Q: The target is a DUF6883 domain-containing protein from Methylobacterium, possibly just one domain of it: MRPGFDGRPDLVIPFPKLTHYLLHDQGAAPSKAKFFIGHGFDRRVPIVLAQALWRQASPENYQSVRIVPFGRNLVFEGPILTPHGTAPIILSVWHAPHDDPRHVARFVTAYPS

The starting binder is an antibody Fv, numbered sequentially along each chain: VH: EVTLKESGPALVKPTQTLTLTCTFSGFSLSTSNFIVGWIRQPPGKALEWLANIFSDDDKFYNPSLKNRLTISKDTSKNQVVLTMTNMDPVDTATYYCARPGYSGFHVWGQGTMVTVSS VL: DIQMTQSPSSLSASVGDRVTITCLASEDIDDNLAWYQQKPGKAPKLLIYAADNLQSGVPSRFSGSGSGTDYTLTISSLQPEDFATYYCQQTREFPLTFGGGTKVEIK

A model of the two together, with the target as the first chain:
Amino acid sequence: MRPGFDGRPDLVIPFPKLTHYLLHDQGAAPSKAKFFIGHGFDRRVPIVLAQALWRQASPENYQSVRIVPFGRNLVFEGPILTPHGTAPIILSVWHAPHDDPRHVARFVTAYPS
Amino acid sequence: EVTLKESGPALVKPTQTLTLTCTFSGFSLSTSNFIVGWIRQPPGKALEWLANIFSDDDKFYNPSLKNRLTISKDTSKNQVVLTMTNMDPVDTATYYCARPGYSGFHVWGQGTMVTVSS
Amino acid sequence: DIQMTQSPSSLSASVGDRVTITCLASEDIDDNLAWYQQKPGKAPKLLIYAADNLQSGVPSRFSGSGSGTDYTLTISSLQPEDFATYYCQQTREFPLTFGGGTKVEIK
């Protein structure tokens, strides 16, 4: 475990981050969306990407923590298992508010590394 | 109910050092995790972020003002302190301290107007 | 540093109108955006955090939308008490930066 990692918090994925961002190829990040869609993730079944992201954000893939204006971002680098049976290396980023007593981190973004 | 109040001089001469204090009520800085930010607003102009301090003593400054700002905490007095050196008339502004909610600054002090003039 | 461009700088509208204010970030801010309302002589009031989350106690006529670099604050039916200046702020990274403000005047 690298310095600055103090245990994985509970991970939450707001489903609009999947349906309206990572799986929305006409949204704000079309290249990220084309990557995940191209590996077989489907906007109509976002739970499949959510489960894959939860598994990818494991302690063995922990890369770093970054202090940001209202908390910390946890970064995980490692393979994500896709519906096509591929396992590309991605970065996933999760935000934990500094003053949140629940120890919860919410999904921010993911992209190929 | 958490409240914040800024205190400090209303008038400062050019080149002097400004010291502002943010005092918390209804929230203990000594027993809680926190972030406190300072934001200023020149009359009729937009808001400008100055600095954040975290309860674990991490500190971050607006890089345009980095060498002029110092933020600190005195948790026993329930206070956060901002100092700004070498004041100039362009630094005339209302100065706010604020505390975030989940994100964004949710609880603000009333602000204190600081005028810099000879 | 992330620059925030807010438009329009001012607008006039009637009670009951739908008002839209936009905020453009110089790079992807990943829904890390806050909206504030400020009335003359008062501190800013947080309306929206994380792009589309309504702060507790804020009327439901306020909503936020957008993603990536383009974000919008909407007031669905303007009320007389909504006369104010509105600011966006990116919350993604230091230094924190605000838009230039939008003054909303009631006709």
């Amino acid at each position: 475990m690298r310095p600055g990692f103090d245990g994985r918090p509970d991970l939450v994925i707001p489903f609009p981050k999947l349906t309206h961002y990572l799986l929305h190829d006409q949204g704000a990040a079309p290249s990220k969306a084309k990557f995940f869609i191209g590996h077989g993730f489907d906007r109509r079944v976002p739970i499949v990407l959510a489960q894959a992201l939860w598994r990818q954000a494991s302690p063995e893939n922990y890369q770093s923590v970054r202090i940001v204006p209202f908390g910390r971002n946890l970064v995980f680098e490692g393979p994500i298992l896709t519906p096509h049976g591929t396992a590309p290396i991605i970065l996933s980023v999760w935000h934990a508010p500094h003053d949140d007593p629940r120890h919860v981190a919410r999904f921010v973004t993911a992209y190929p590394s | 109910e958490v409240t914040l109040k800024e205190s400090g001089p209303a008038l400062v001469k050019p080149t002097q050092t400004l010291t502002l204090t943010c005092t918390f009520s209804g929230f203990s800085l000594s027993t809680s995790n926190f972030i406190v930010g300072w934001i200023r607003q020149p009359p009729g102009k937009a808001l400008e972020w100055l600095a954040n301090i975290f309860s674990d003593d991490d500190k971050f400054y607006n890089p345009s003002l980095k060498n002029r700002l110092t933020i600190s905490k005195d948790t026993s007095k329930n206070q956060v302190v901002l100092t700004m050196t070498n004041m100039d008339p362009v630094d005339t502004a209302t100065y706010y301290c604020a505390r975030p909610g989940y994100s964004g600054f949710h609880v603000w002090g009333q602000g204190t107007m600081v005028t810099v003039s000879s | 540093d992330i620059q925030m461009t807010q438009s329009p700088s001012s607008l006039s509208a009637s009670v009951g109108d739908r008002v839209t204010i936009t905020c453009l970030a110089s790079e992807d801010i990943d829904d890390n955006l806050a909206w504030y309302q400020q009335k003359p002589g008062k501190a800013p009031k947080l309306l929206i955090y994380a792009a589309d989350n309504l702060q507790s106690g804020v009327p439901s006529r306020f909503s936020g939308s957008g993603s990536g670099t383009d974000y919008t604050l909407t007031i669905s039916s303007l009320q007389p008490e909504d006369f104010a200046t509105y600011y966006c702020q990116q919350t993604r990274e230091f230094p924190l930066t605000f838009g230039g403000g939008t003054k909303v005047e009631i006709k």

What does the site look like?

A: It centers on a target loop bearing Pro69 and Phe70, surrounded by side chains from both antibody chains. The heavy chain also meets target Ile67 and the stretch from Pro97 to Asp99, while the light chain reaches target Lys17, Tyr21 and Val108. All structures here are computer models, and the binding effects are predicted from them, not measured.

Q: What happens with heavy-chain S103D and light-chain D31R?

A: Predicted binding is reduced. Heavy-chain Ser103 rests against target Phe70, which aspartate only grazes. Light-chain Asp31 loses its salt bridge to target Lys17 on turning positive, and the bridge from heavy-chain Arg99 to target Asp99 also disappears. Either change could be responsible.

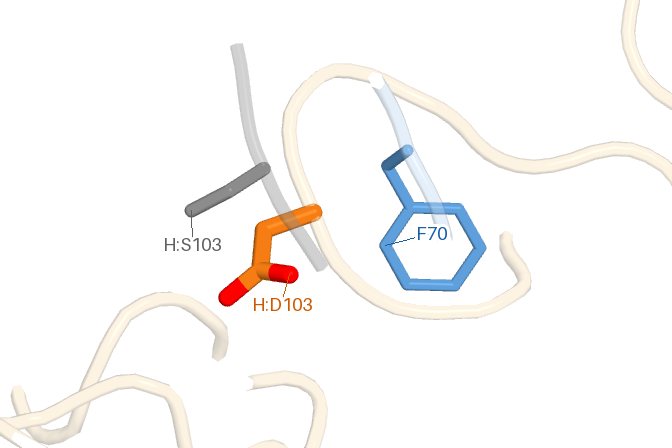
Heavy-chain S103D beside target Phe70, with the old side chain gray, the new one orange and the target blue. The close-ups each come from a single predicted structure, whose polar contacts are dashed; a bond that most other predictions lack is treated as absent in the text.

Q: How about heavy-chain R99K with light-chain L96K?

A: The pair is strongly disfavored by the calculation. Heavy-chain Arg99 pairs with target Asp99, and light-chain Leu96 covers target Pro69 and Phe70. The variant cannot be placed reliably, so its contacts are unknown, but a charge against that nonpolar loop is plausibly costly.

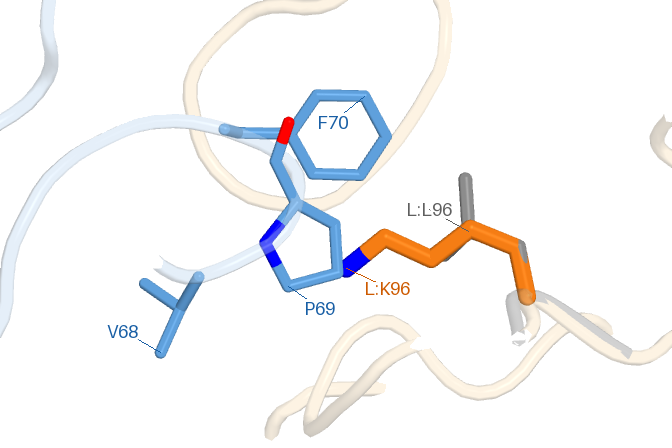
Light-chain L96K, overlaid on the earlier pose, near target Val68, Pro69 and Phe70.

Q: And heavy-chain F105V alone?

A: It is predicted to be very damaging. Phe105 in CDR-H3 lies against target Phe70, and with valine no dependable complex emerges. The shorter side chain probably cannot replace the contact between the rings.

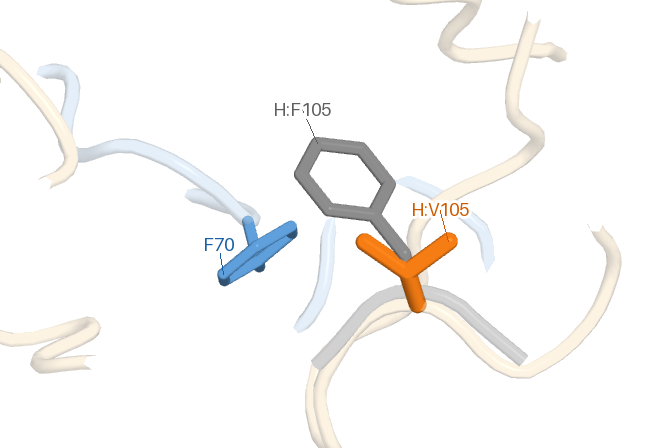
Heavy-chain F105V, superimposed on the earlier pose, beside target Phe70.

Q: What do heavy-chain D58L and P100F do?

A: Predicted binding is sharply reduced. Asp58 in CDR-H2 skims target Ile67, while Pro100 in CDR-H3 sits against target Phe70. The new arrangement is uncertain; phenylalanine may crowd the loop, but the two effects cannot be separated.

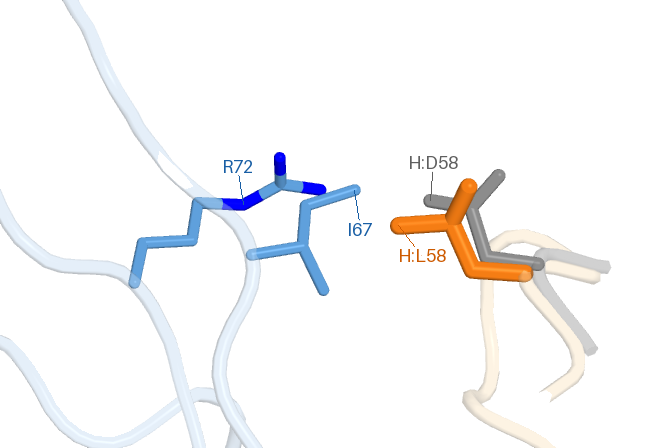
Heavy-chain D58L, placed on the earlier pose, with target Ile67 and Arg72.

Q: What about heavy-chain Y102I with light-chain T91M?

A: Together they are predicted to be very harmful. Heavy-chain Tyr102 lies against target Pro97 and Arg106, and light-chain Thr91 borders target Phe70. With no trustworthy model of the variant, a lost ring surface and crowding by methionine are only possibilities.

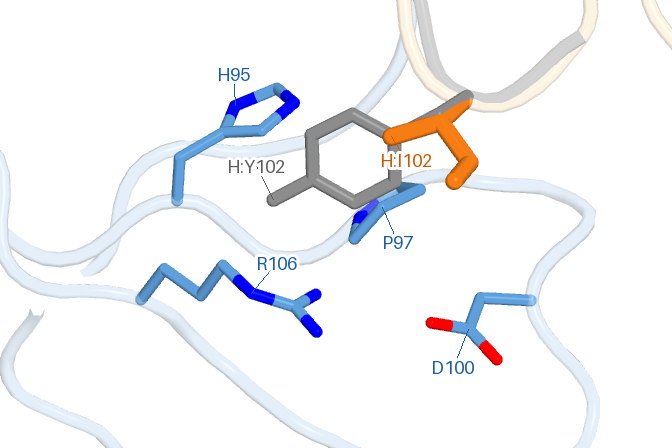
Heavy-chain Y102I, overlaid on the earlier pose, among target His95, Pro97, Asp100 and Arg106.

Q: How does heavy-chain G104I fare?

A: The calculation strongly disfavors it. Gly104 in CDR-H3 hardly contacts target Phe70, and the variant finds no convincing fit. The position may lack room for a side chain, or need glycine's backbone freedom.

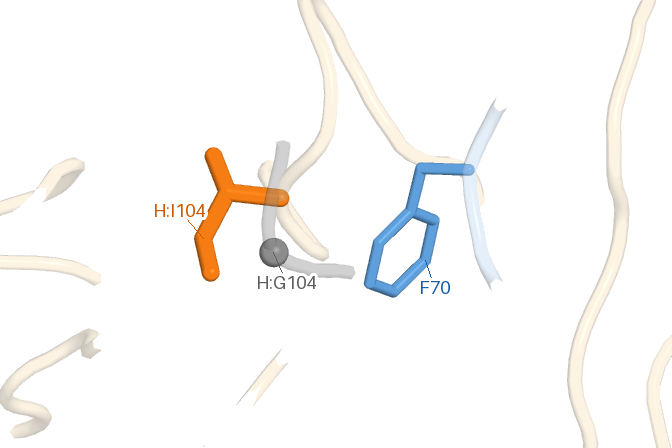
Heavy-chain G104I next to target Phe70.

Q: What does light-chain N32F do?

A: Predicted binding is improved, and this replaces the starting design as the current lead. Asn32 in CDR-L1 has no consistent partner, whereas phenylalanine reaches target His95 and Val108. Covering them with a nonpolar ring apparently outweighs the contacts that heavy-chain Asn33, Tyr102 and Ser103 lose with target Asp99, Arg106 and Phe70, respectively.

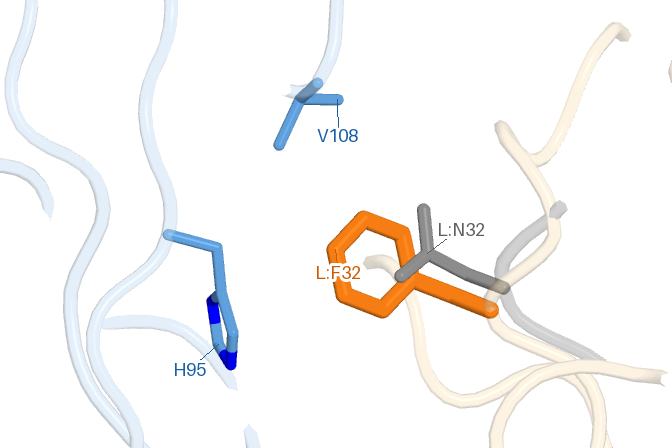
Light-chain N32F with target His95 and Val108.

Q: From there, what about heavy-chain F105E and light-chain F32Y?

A: This trial is predicted to be highly damaging. The tyrosine keeps the ring's packing and adds hydrogen bonds to target Asn73 and His95. However, heavy-chain Glu105 and light-chain Leu96 both lack the earlier contact with target Phe70. Heavy-chain Tyr102 now meets that ring, and the CDR-H3 backbone bonds to target Asp99. A charge disrupting the nonpolar core is a likely, though unisolated, cause.

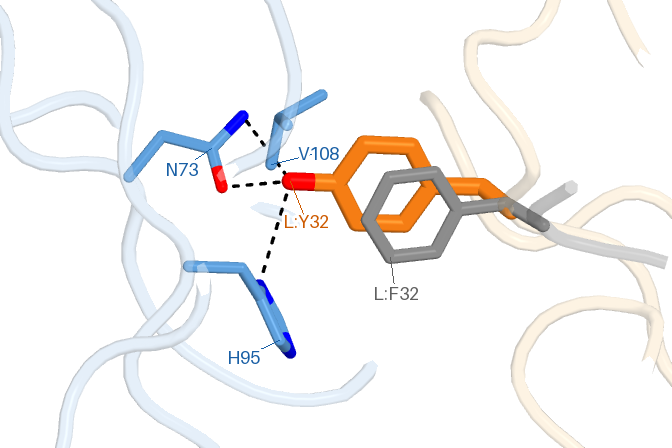
Light-chain F32Y with target Asn73, His95 and Val108.

Q: And heavy-chain P100L with light-chain F94Y?

A: Predicted binding is greatly reduced. Heavy-chain Pro100 meets target Phe70, and light-chain Phe94 covers target Val68 and Pro69. The variant's placement is unreliable, but leucine's bulk or tyrosine's hydroxyl might fit poorly around this loop.

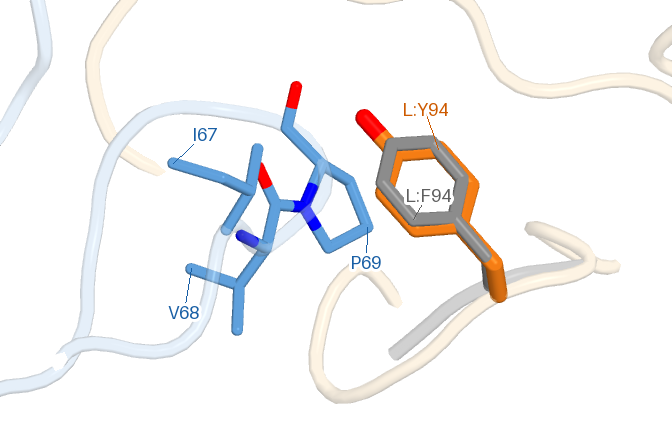
Light-chain F94Y, superimposed on the earlier pose, beside target Ile67, Val68 and Pro69.

Q: What comes of heavy-chain D58N and P100G?

A: They are favored by the calculation, and both join the current lead. Neutral heavy-chain Asn58 settles against target Ile67, which aspartate only brushed, perhaps because an amide is easier to bury. Glycine gives up most of proline's contact with target Phe70 but may let CDR-H3 relax. Neither change can be credited alone.

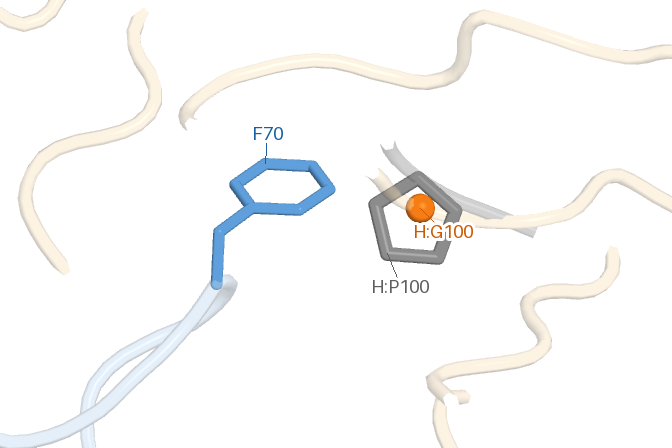
Heavy-chain P100G beside target Phe70.

Q: How about heavy-chain F105I with light-chain D30H?

A: Predicted binding is essentially unchanged, so neither is kept. Isoleucine only grazes target Phe70. Histidine preserves aspartate's hydrogen bond to target Tyr21 and contact with Val108, and adds target Thr109. A loss and a gain may cancel, or both may matter little.

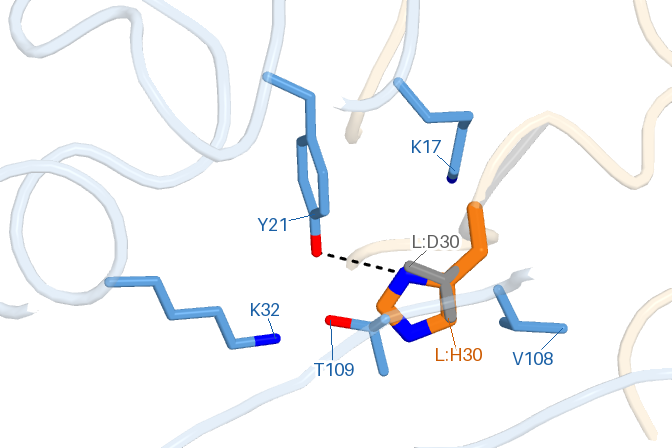
Light-chain D30H among target Lys17, Tyr21, Lys32, Val108 and Thr109.

Q: What about heavy-chain G104F and light-chain F32I?

A: The combination is predicted to be very harmful. Isoleucine loses the ring's hold on target His95 and Val108, while heavy-chain Phe104, like glycine, scarcely reaches target Phe70 and may strain its own loop. A new contact between heavy-chain Tyr102 and target Asp100 evidently does not compensate.

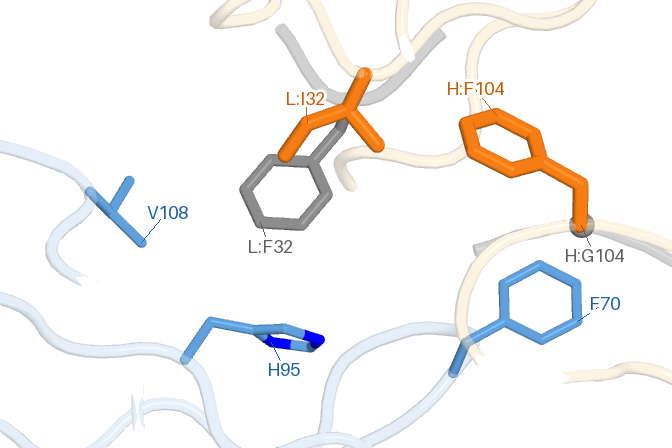
Light-chain F32I and heavy-chain G104F with target Phe70, His95 and Val108.

Q: And heavy-chain S55Q with light-chain D31Y?

A: They are heavily disfavored by the calculation. Glutamine loses serine's hydrogen bond to target His98, and the heavy-chain Phe34 backbone loses its own, although heavy-chain Asn33 gains one to that histidine's backbone. Light-chain Asp31 by now only brushes target Lys17, as does tyrosine, but light-chain Asp28 loses its bond to target Tyr21. The larger side chains may disturb both polar networks.

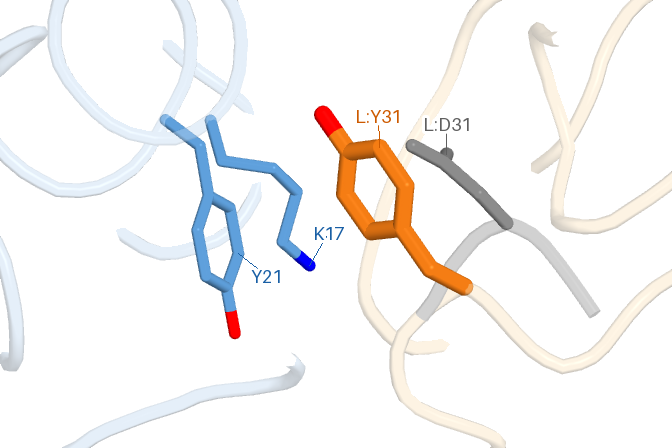
Light-chain D31Y near target Lys17 and Tyr21.

Q: What follows from heavy-chain N52V and light-chain F94L?

A: Predicted binding is much reduced. Heavy-chain Asn52 hydrogen-bonds to the backbone of target Pro69, and light-chain Phe94 lies over target Val68 and Pro69. No reliable complex results, but valine's side chain cannot make that bond, and leucine offers less surface.

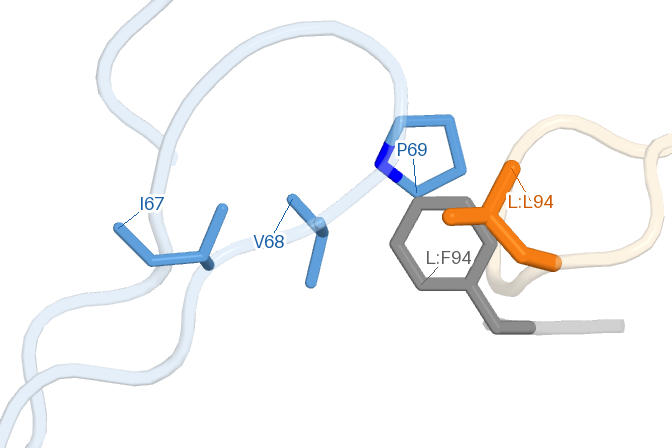
Light-chain F94L with target Ile67, Val68 and Pro69.

Q: How do heavy-chain D56E and light-chain D30N fare?

A: They are predicted to be advantageous, and both enter the current lead. Heavy-chain Asp56 at this stage hardly reaches target His98; the longer glutamate presses against it and forms a hydrogen bond, while heavy-chain Ser55 and the Phe34 backbone lose theirs. Light-chain Asn30 retains the contacts with target Tyr21 and Val108. Extra reach, removal of a charge, or both could explain the gain.

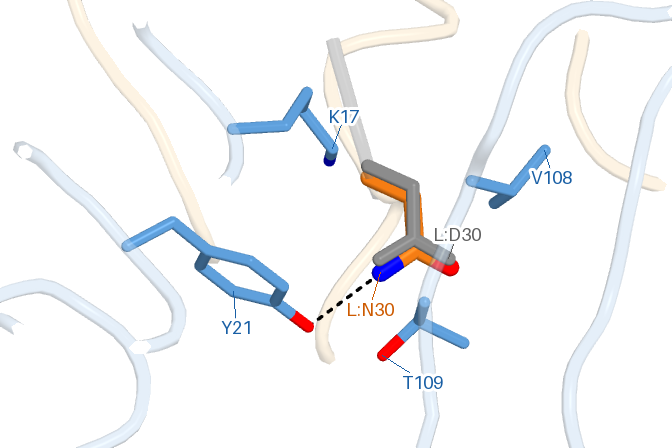
Light-chain D30N among target Lys17, Tyr21, Val108 and Thr109.

Q: What does heavy-chain Y102F do?

A: It is predicted to be harmless but no real gain, so tyrosine stays. Phenylalanine still rests on target Pro97 and also meets target Asp100, suggesting that the hydroxyl contributes little.

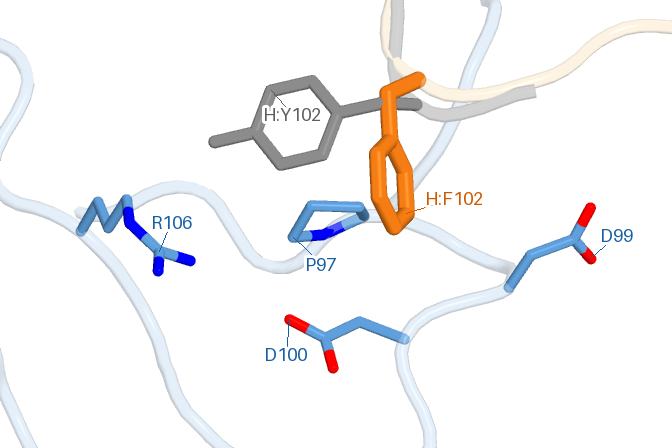
Heavy-chain Y102F with target Pro97, Asp99, Asp100 and Arg106.

Q: And heavy-chain N33R with light-chain R92Y?

A: Predicted binding is about unchanged, and the current lead stands. Heavy-chain Arg33 keeps asparagine's contact with target His98 and adds hydrogen bonds to its backbone and side chain. Light-chain Tyr92 skims target Val68 and Pro69, as arginine does, plus Asn73 and Val108. The contacts do not explain why the extra bonds bring no benefit.

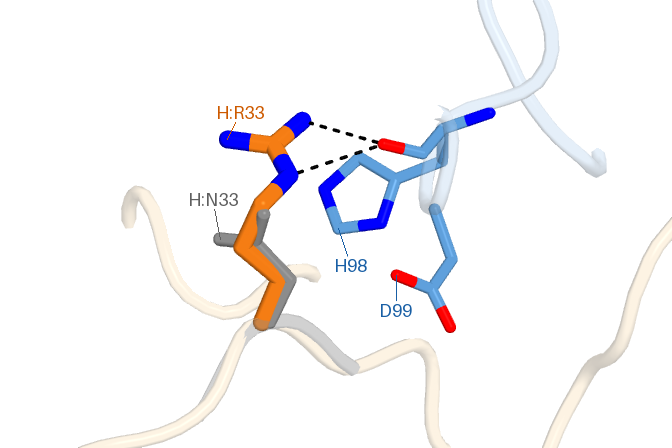
Heavy-chain N33R beside target His98 and Asp99.

Q: Which design comes out best overall?

A: The one carrying heavy-chain D56E, D58N and P100G with light-chain D30N and N32F. Its predicted binding is greatly improved over the start, and its interface is modelled with confidence.

Its sequence is: VH: EVTLKESGPALVKPTQTLTLTCTFSGFSLSTSNFIVGWIRQPPGKALEWLANIFSEDNKFYNPSLKNRLTISKDTSKNQVVLTMTNMDPVDTATYYCARGGYSGFHVWGQGTMVTVSS VL: DIQMTQSPSSLSASVGDRVTITCLASEDINDFLAWYQQKPGKAPKLLIYAADNLQSGVPSRFSGSGSGTDYTLTISSLQPEDFATYYCQQTREFPLTFGGGTKVEIK

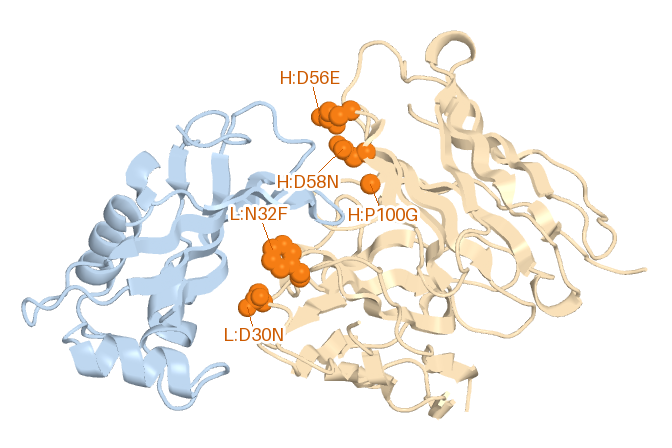
The whole final complex, with the target pale blue, the binder pale orange and side chains that differ from the start as orange spheres.

Q: So what does this target want from a binder?

A: The predictions favor an uncharged, largely nonpolar cradle for target Val68, Pro69 and Phe70, built from heavy-chain Ile35 and Phe105 and light-chain Thr91, Phe94 and Leu96, with heavy-chain Asn52 bonding to the loop's backbone. Heavy-chain Phe54, Asn58 and Phe60 cover target Ile67. Aromatic rings suit heavy-chain position 102, against target Pro97, and light-chain position 32, against target His95 and Val108, where phenylalanine gives the only gain traced to a single change.

At the edges, they favor hydrogen-bonding partners: heavy-chain Glu56 for target His98, and light-chain Asp28 and Asn30 for target Tyr21. They also favor glycine at heavy-chain positions 100 and 104, and argue against bulk at 104 or valine at 105. On the less certain evidence of paired changes, they discourage large residues at heavy-chain position 100 and new charges beside target Phe70.